The target is TsaE, a tRNA threonylcarbamoyladenosine biosynthesis protein from Candidatus Uhrbacteria. The sequence used may cover only one domain.

Target sequence: MTFSTHTPEETKQLAVQLASSLQGGEILALEGDLGSGKTTFVQGLGEALGVKAYVRSPSFTLMNIYHTSHPTIHFLVHLDCYRLGPLCDLQGLELEEWLHRSDVIIVIEWPPHHLLNKNVSISIIFEMINAQTRNISLPLSP

The site comprises an exposed strand (L62 to H67), a helix bearing E97 and W98, and the surrounding loops. The starting design, a 93-residue minibinder, pairs its first strand with that target strand and lays its second helix alongside.

Starting binder: GKSEERAKFIVNLVKKLLTEVVEKYGKKLSPYEVLKKFIKPVTKLMIEVGGELDINLQIALVEEEKDGKKRYRIVVEIEIDEKTYELEKEIEQ

A model of the two together, with the target as the first chain:
Amino acid sequence: MTFSTHTPEETKQLAVQLASSLQGGEILALEGDLGSGKTTFVQGLGEALGVKAYVRSPSFTLMNIYHTSHPTIHFLVHLDCYRLGPLCDLQGLELEEWLHRSDVIIVIEWPPHHLLNKNVSISIIFEMINAQTRNISLPLSP
Amino acid sequence: GKSEERAKFIVNLVKKLLTEVVEKYGKKLSPYEVLKKFIKPVTKLMIEVGGELDINLQIALVEEEKDGKKRYRIVVEIEIDEKTYELEKEIEQ
Repeated sequence: MTFSTHTPEETKQLAVQLASSLQGGEILALEGDLGSGKTTFVQGLGEALGVKAYVRSPSFTLMNIYHTSHPTIHFLVHLDCYRLGPLCDLQGLELEEWLHRSDVIIVIEWPPHHLLNKNVSISIIFEMINAQTRNISLPLSP
Repeated sequence: GKSEERAKFIVNLVKKLLTEVVEKYGKKLSPYEVLKKFIKPVTKLMIEVGGELDINLQIALVEEEKDGKKRYRIVVEIEIDEKTYELEKEIEQ
């Protein structure tokens, strides 16, 4: 489904709604241009899972690992593949420990095409309509 | 306190892992491959210490130009109980 958001708070609220349906072990792929709301969405997800530290925009960051206070999802792993492009590969990054766990959510910004075909549980597409408005396509279940 | 002692211990372990990986692989592998050699053991550490401290880990591979040549650093920022520790190591090619 596609949702229109007009503020960062509305974008975060979509992430909170998605988080209520997460079981653990999901891999989320976030696609969209720079400034389209991807990192704001990750901030909302972190808040919903009980990440106590501020979720940062990774200007030259590849990976963030957060402990959470959520009762069943204990880790949030945030990857930004913008700089690595095709080199961003979950098996090639030696991330097998995360891929076998049911208490982790992996969120990938700027996923390369090869990741989209094999590992991703949920694809979220961000489209900047204008300065204030984003269209965000994700599988929300009422 | 015990919390502060544990935090310093974890920071020192991450620093040791980073140093060992870069020294062992830095002249043998590309910077991206060196980064991968670091990610695996630090992931195991984060899983092992999970739940006792509020630990957040940020890992970056930074490319910069110095004297006309590209240089690479692995930069690690560790946040434990709202305190931030920064570690970095240049990959000597």

Every structure and binding outcome here is computed, not measured. Each mutant is made from the best design so far, the incumbent, and compared with it. All changes are in the binder, and residues of TsaE are marked "target".

## Mutant 1

Problem: What does K36A do in the second helix?

Solution: Predicted binding is essentially unchanged, so the incumbent stays. Lysine hydrogen-bonds to the backbone of target G92 and rests against target L93, while alanine keeps only the L93 contact. The hydrogen bond appears dispensable.

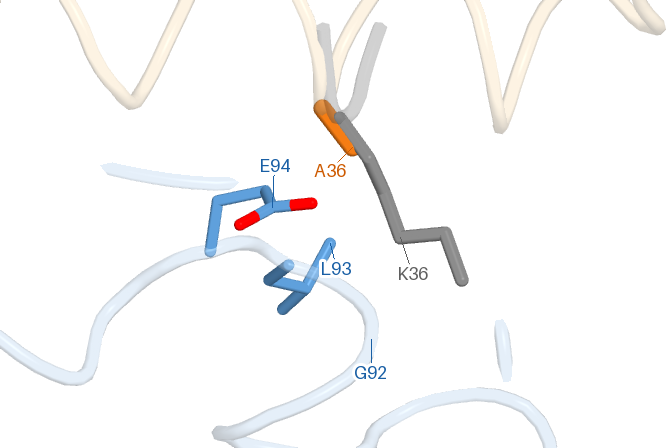
K36A near target G92, L93 and E94, with the old side chain gray, the new one orange and target residues blue. Dashes in these pictures mark polar contacts in a single prediction; the text goes by what most predictions agree on, which may be fewer bonds.

## Mutant 2

Problem: How does I39N + Q58T + E79R fare?

Solution: It is predicted to bind more weakly and is dropped. N39 still meets target M63, but puts a polar amide against a nonpolar side chain. T58 hydrogen-bonds to target N64 but loses target T61, and R79 reaches target A53. Binder L57 also loses its packing against target I65. Poorer hydrophobic contact may be the cost, though no change is isolated.

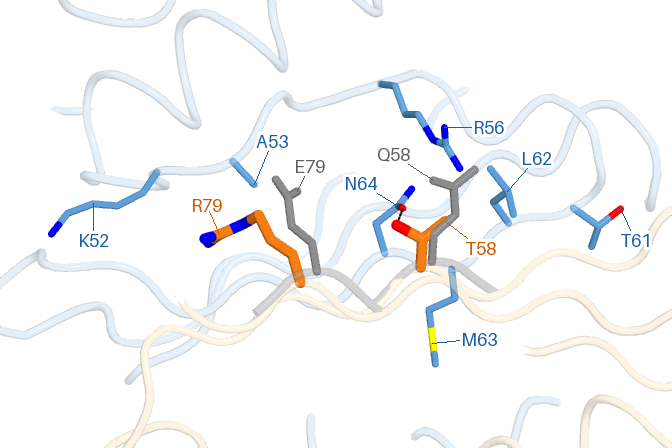
Q58T and E79R with target A53, R56, T61 and N64.

## Mutant 3

Problem: What follows from I55V + L57Y + I59R + V62E in the first strand?

Solution: The calculation strongly disfavors it, and it is discarded. No reliable complex is predicted. In the incumbent, I55, L57 and I59 pair backbone to backbone with the target strand, and the latter two cover target I65 and M63. Added bulk and charge plausibly disrupt this nonpolar seam.

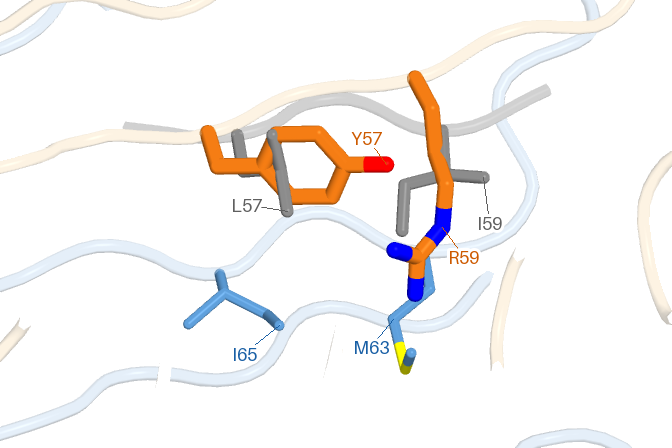
L57Y and I59R beside target M63 and I65.

## Mutant 4

Problem: Does Y32F, in the second helix, alter predicted binding?

Solution: The predicted effect is neutral, and tyrosine stays. Phenylalanine gives up the hydrogen bond to the backbone of target L87 but still lies against target L84, L87 and L93. The ring seems to matter more than its hydroxyl.

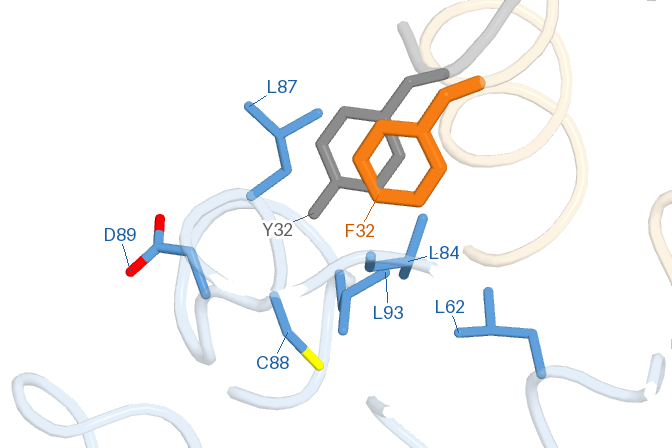
Y32F among target L84, L87 and L93.

## Mutant 5

Problem: What is the effect of K40M in the same helix?

Solution: It is expected to reduce affinity, so lysine stays. K40 forms a salt bridge with target E94, whereas uncharged methionine only grazes that residue. Losing the charge pair is the likely cause.

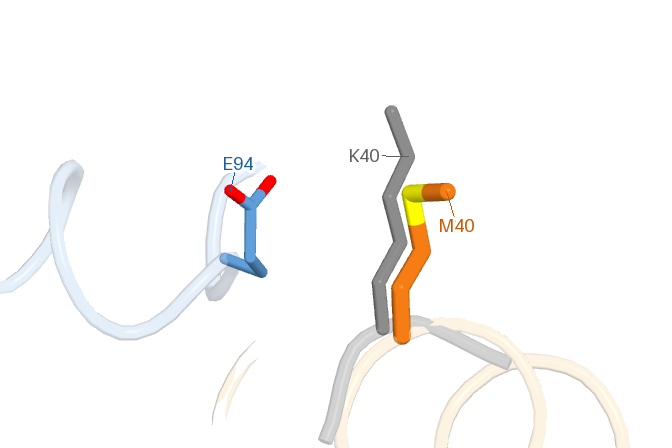
K40M opposite target E94.

## Mutant 6

Problem: How does G51I + E77L + E79S compare?

Solution: The calculation finds little difference, and the incumbent remains. L77, in the second strand, loses the salt bridge to target R56, while I51 and S79 hardly reach the target. New hydrogen bonds, from the binder's G50 backbone to target H67 and from its Q58 to target N64, may offset the loss, or the bridge may contribute little.

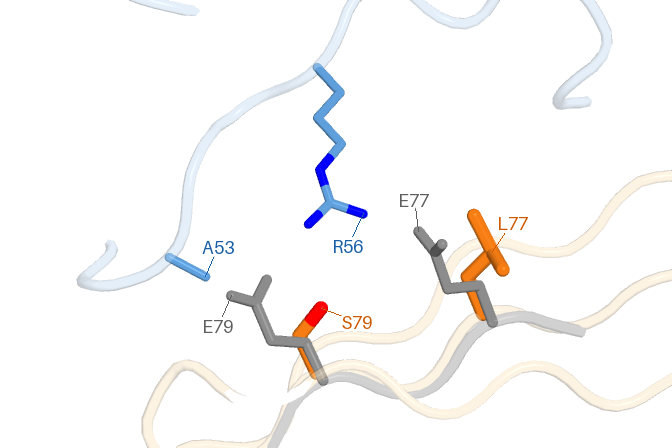
E77L and E79S near target A53 and R56.

## Mutant 7

Problem: What happens with I55F + N56A + L57H + E77D?

Solution: The predicted effect is strongly negative, and the mutant is set aside. Its placement on the target is uncertain. N56A removes the side chain that meets target Y66, and L57H puts a polar ring where leucine covers target I65. Either could unsettle the strand pairing, as could the bulk of F55.

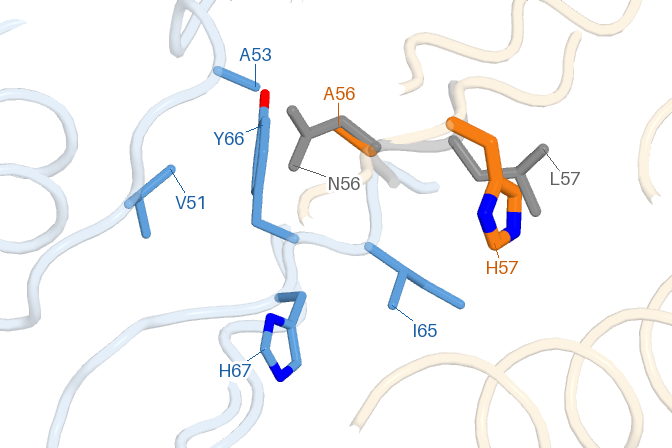
N56A and L57H with target I65, Y66 and H67.

## Mutant 8

Problem: Where does Y32I + K40A + A60Y + E77L lead?

Solution: Weaker binding is predicted, so it is not kept. I32 retains target L84 but loses L87 and L93, and the salt bridges to target E94 and R56 disappear. Y60 adds contact with target F60, apparently too little to compensate. The result fits the earlier hints that position 32 suits a ring and position 40 a positive charge.

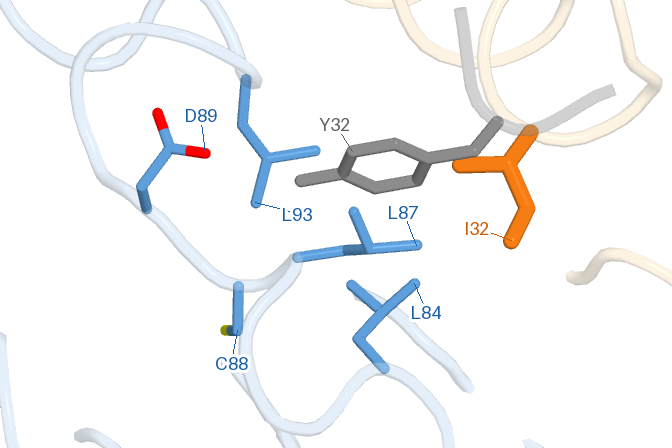
Y32I with target L84, L87 and L93.

## Mutant 9

Problem: What comes of K36P + G51R + I59M + L61Y?

Solution: It is predicted to bind more tightly and becomes the incumbent. At the end of the second helix, where glycine scarcely reached the target, R51 lies against target H67, H74 and F75 and hydrogen-bonds to the backbone of target T68. M59 preserves the strand pairing and adds target I65. P36 meets target L93 and E94, binder K37 gains a salt bridge to E94, and Y61 only brushes target F60. Arginine's reach is an attractive explanation, but the credit cannot be divided.

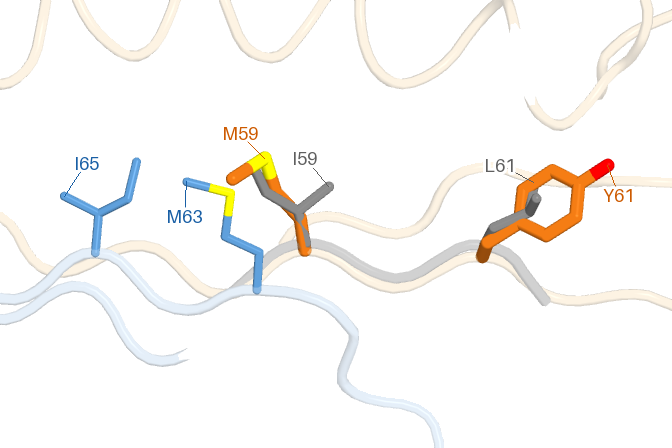
I59M and L61Y, shown with target M63 and I65.

## Mutant 10

Problem: What does M59R do in the first strand?

Solution: A large loss of affinity is expected, so methionine stays. No dependable bound arrangement emerges. M59 lies against target M63 and I65, where a charged group would probably be buried without a partner. This single change suggests that arginine here would alone be enough to spoil mutant 3.

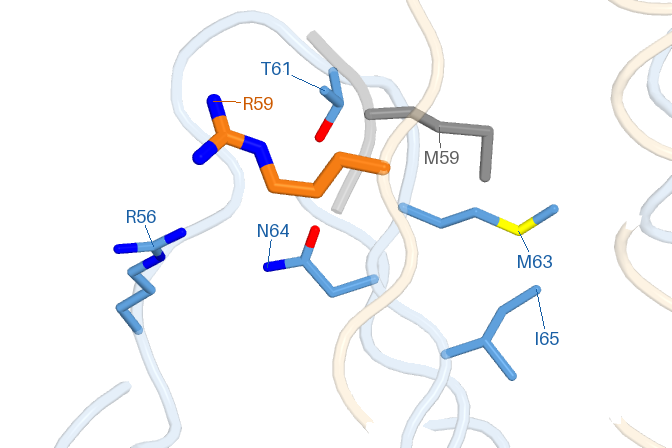
M59R beside target M63 and I65.

## Mutant 11

Problem: How does D54E, in the loop before the first strand, fare?

Solution: The calculation favors it, making it the new incumbent. The longer glutamate still rests against target H67 but loses aspartate's hydrogen bond to it. Binder K37 also loses its salt bridge, and R51 its contact with target F75. These contacts do not explain the gain.

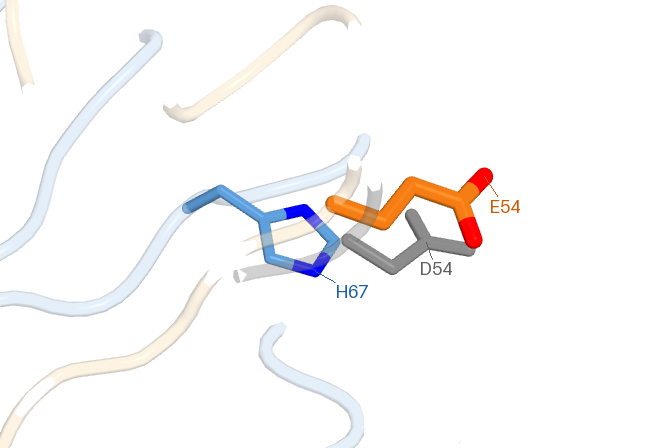
D54E next to target H67.

## Mutant 12

Problem: What results from E54G + N56R + L57Y + Q58L?

Solution: It is predicted to bind far more weakly and is dropped. The complex cannot be modelled with confidence. The replaced residues run along the target strand: E54 meets target H67, N56 meets target Y66 and hydrogen-bonds to the H67 backbone, L57 pairs with target I65, and Q58 touches target N64. Altering the whole run probably undermines the pairing.

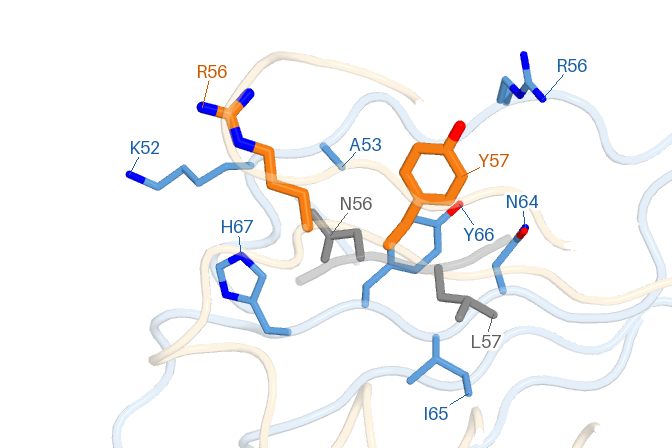
N56R and L57Y laid onto the earlier design's pose, near target I65, Y66 and H67.

## Mutant 13

Problem: And E54I + L57N + E63D?

Solution: This mutant is heavily disfavored by the calculation, and the incumbent holds. Again the binder finds no trustworthy position. E63 has no lasting target contact, so suspicion falls on I54, next to target H67, and on N57, which is polar and less suited to a strand than leucine.

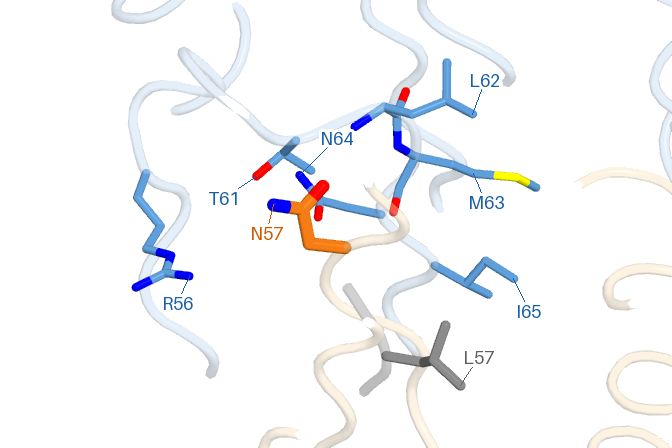
L57N laid onto the earlier design's pose, with target M63, N64 and I65.

## Mutant 14

Problem: What does E20D + P36A + M59I bring?

Solution: It is expected to enhance affinity and takes over as incumbent. D20, in the first helix, makes no steady target contact, and the restored I59 keeps the strand pairing and target M63. A36 touches only target L93, but its binder neighbors gain contacts: Y32 with target G92, L35 with target L93 and I39 with target L95. Replacing proline, which strains helices, may let this helix seat better, though that change is not tested alone.

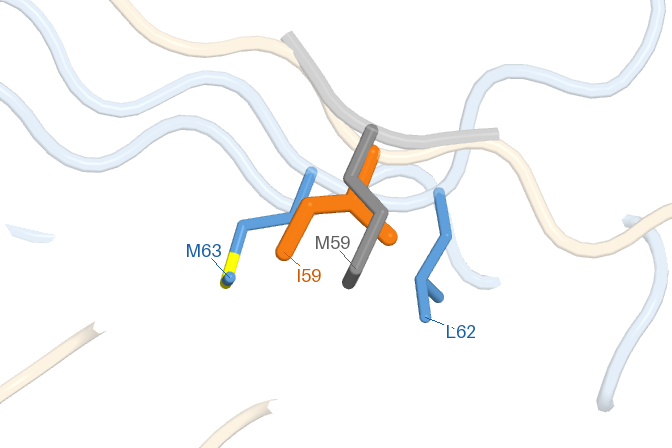
M59I beside target L62 and M63.

## Mutant 15

Problem: How does L35F + I47L + R51G + A60R compare?

Solution: Much weaker binding is predicted, and it is discarded. G51 gives up arginine's hydrogen bonds to target H74 and the backbone of target H70. L47 trades target E97 for F75, while F35 adds target L62 and R60 adds target T61. Losing the arginine is a plausible cause, though binder I39 also leaves target L93 and E54 leaves target H67.

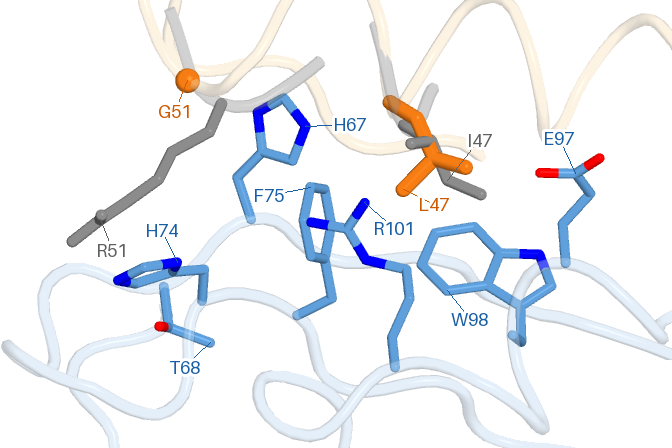
I47L and R51G with target H74, F75, E97, W98 and R101.

## Mutant 16

Problem: What is the outcome of A36K + T43A + R51N + L57I?

Solution: The predicted effect is sharply negative, so the incumbent stays. N51 has no stable target contact, and A43 loses the hydrogen bond to target W98. K36 touches target G92 and L93, but binder Y32 and L35 lose L93. I57 keeps the backbone pairing, and K40 regains its salt bridge. Removing R51 again accompanies a large drop, without being proven the cause.

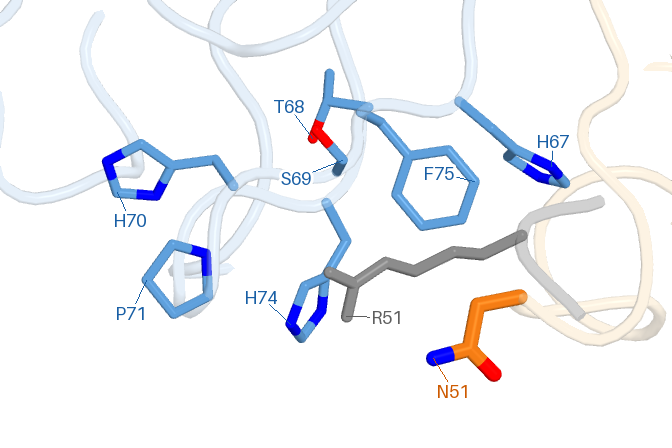
R51N near target H67, H70 and H74.

## Mutant 17

Problem: What do the changes L35V + Q58N + E82A do?

Solution: They are expected to reduce affinity and are not carried forward. The smaller V35 loses target L93, and binder I39 loses target L93 and L95. N58 keeps its hydrogen bonds to target T61 and N64 but packs less widely, while position 82 stays clear of the target. Looser packing is a likely reason.

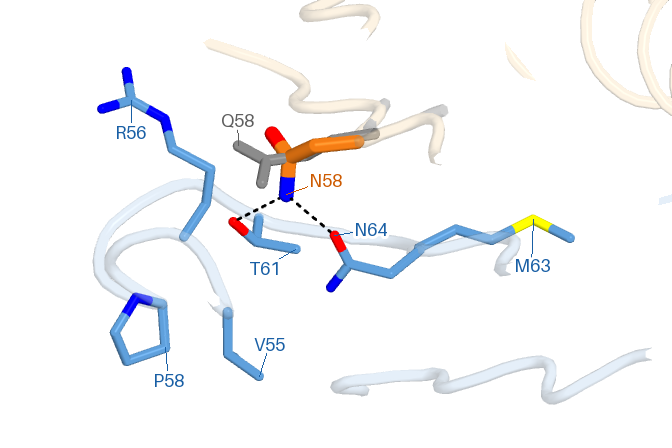
Q58N with target P58, T61 and N64.

## What the target wants

The best design is mutant 14, which differs from the start by E20D + K36A + G51R + D54E + L61Y. Its complex is modelled with confidence, and it is predicted to bind much more tightly than the starting design.

Final binder: GKSEERAKFIVNLVKKLLTDVVEKYGKKLSPYEVLAKFIKPVTKLMIEVGRELEINLQIAYVEEEKDGKKRYRIVVEIEIDEKTYELEKEIEQ

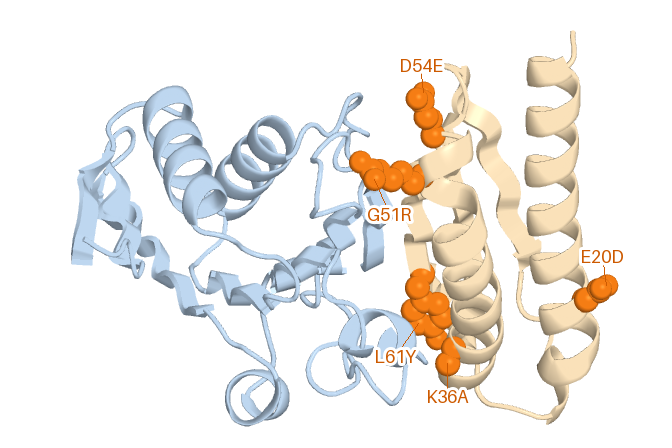
The final complex, with the target pale blue, the binder pale orange and side chains that differ from the start as orange spheres.

The predictions favor a binder strand that pairs with the target's through positions 57, 59 and 61. They favor leucine at 57, isoleucine or methionine at 59 against target M63, and polar N56 and Q58 for hydrogen bonds. Glutamate is preferred to aspartate at 54.

Along the helix, they favor an aromatic ring at 32 and hydrophobic L35 and I39 around target L93, with room for alanine at 36. Lysine suits position 40, opposite target E94, while T43, M46 and I47 surround target W98. Arginine at 51 extends the interface to target H70 and H74.

The clearest changes to avoid are arginine at 59 and loss of the charge at 40. Replacing L57 or R51, or shrinking Y32 or L35, is also disfavored by the calculation, although that evidence comes only from combined changes.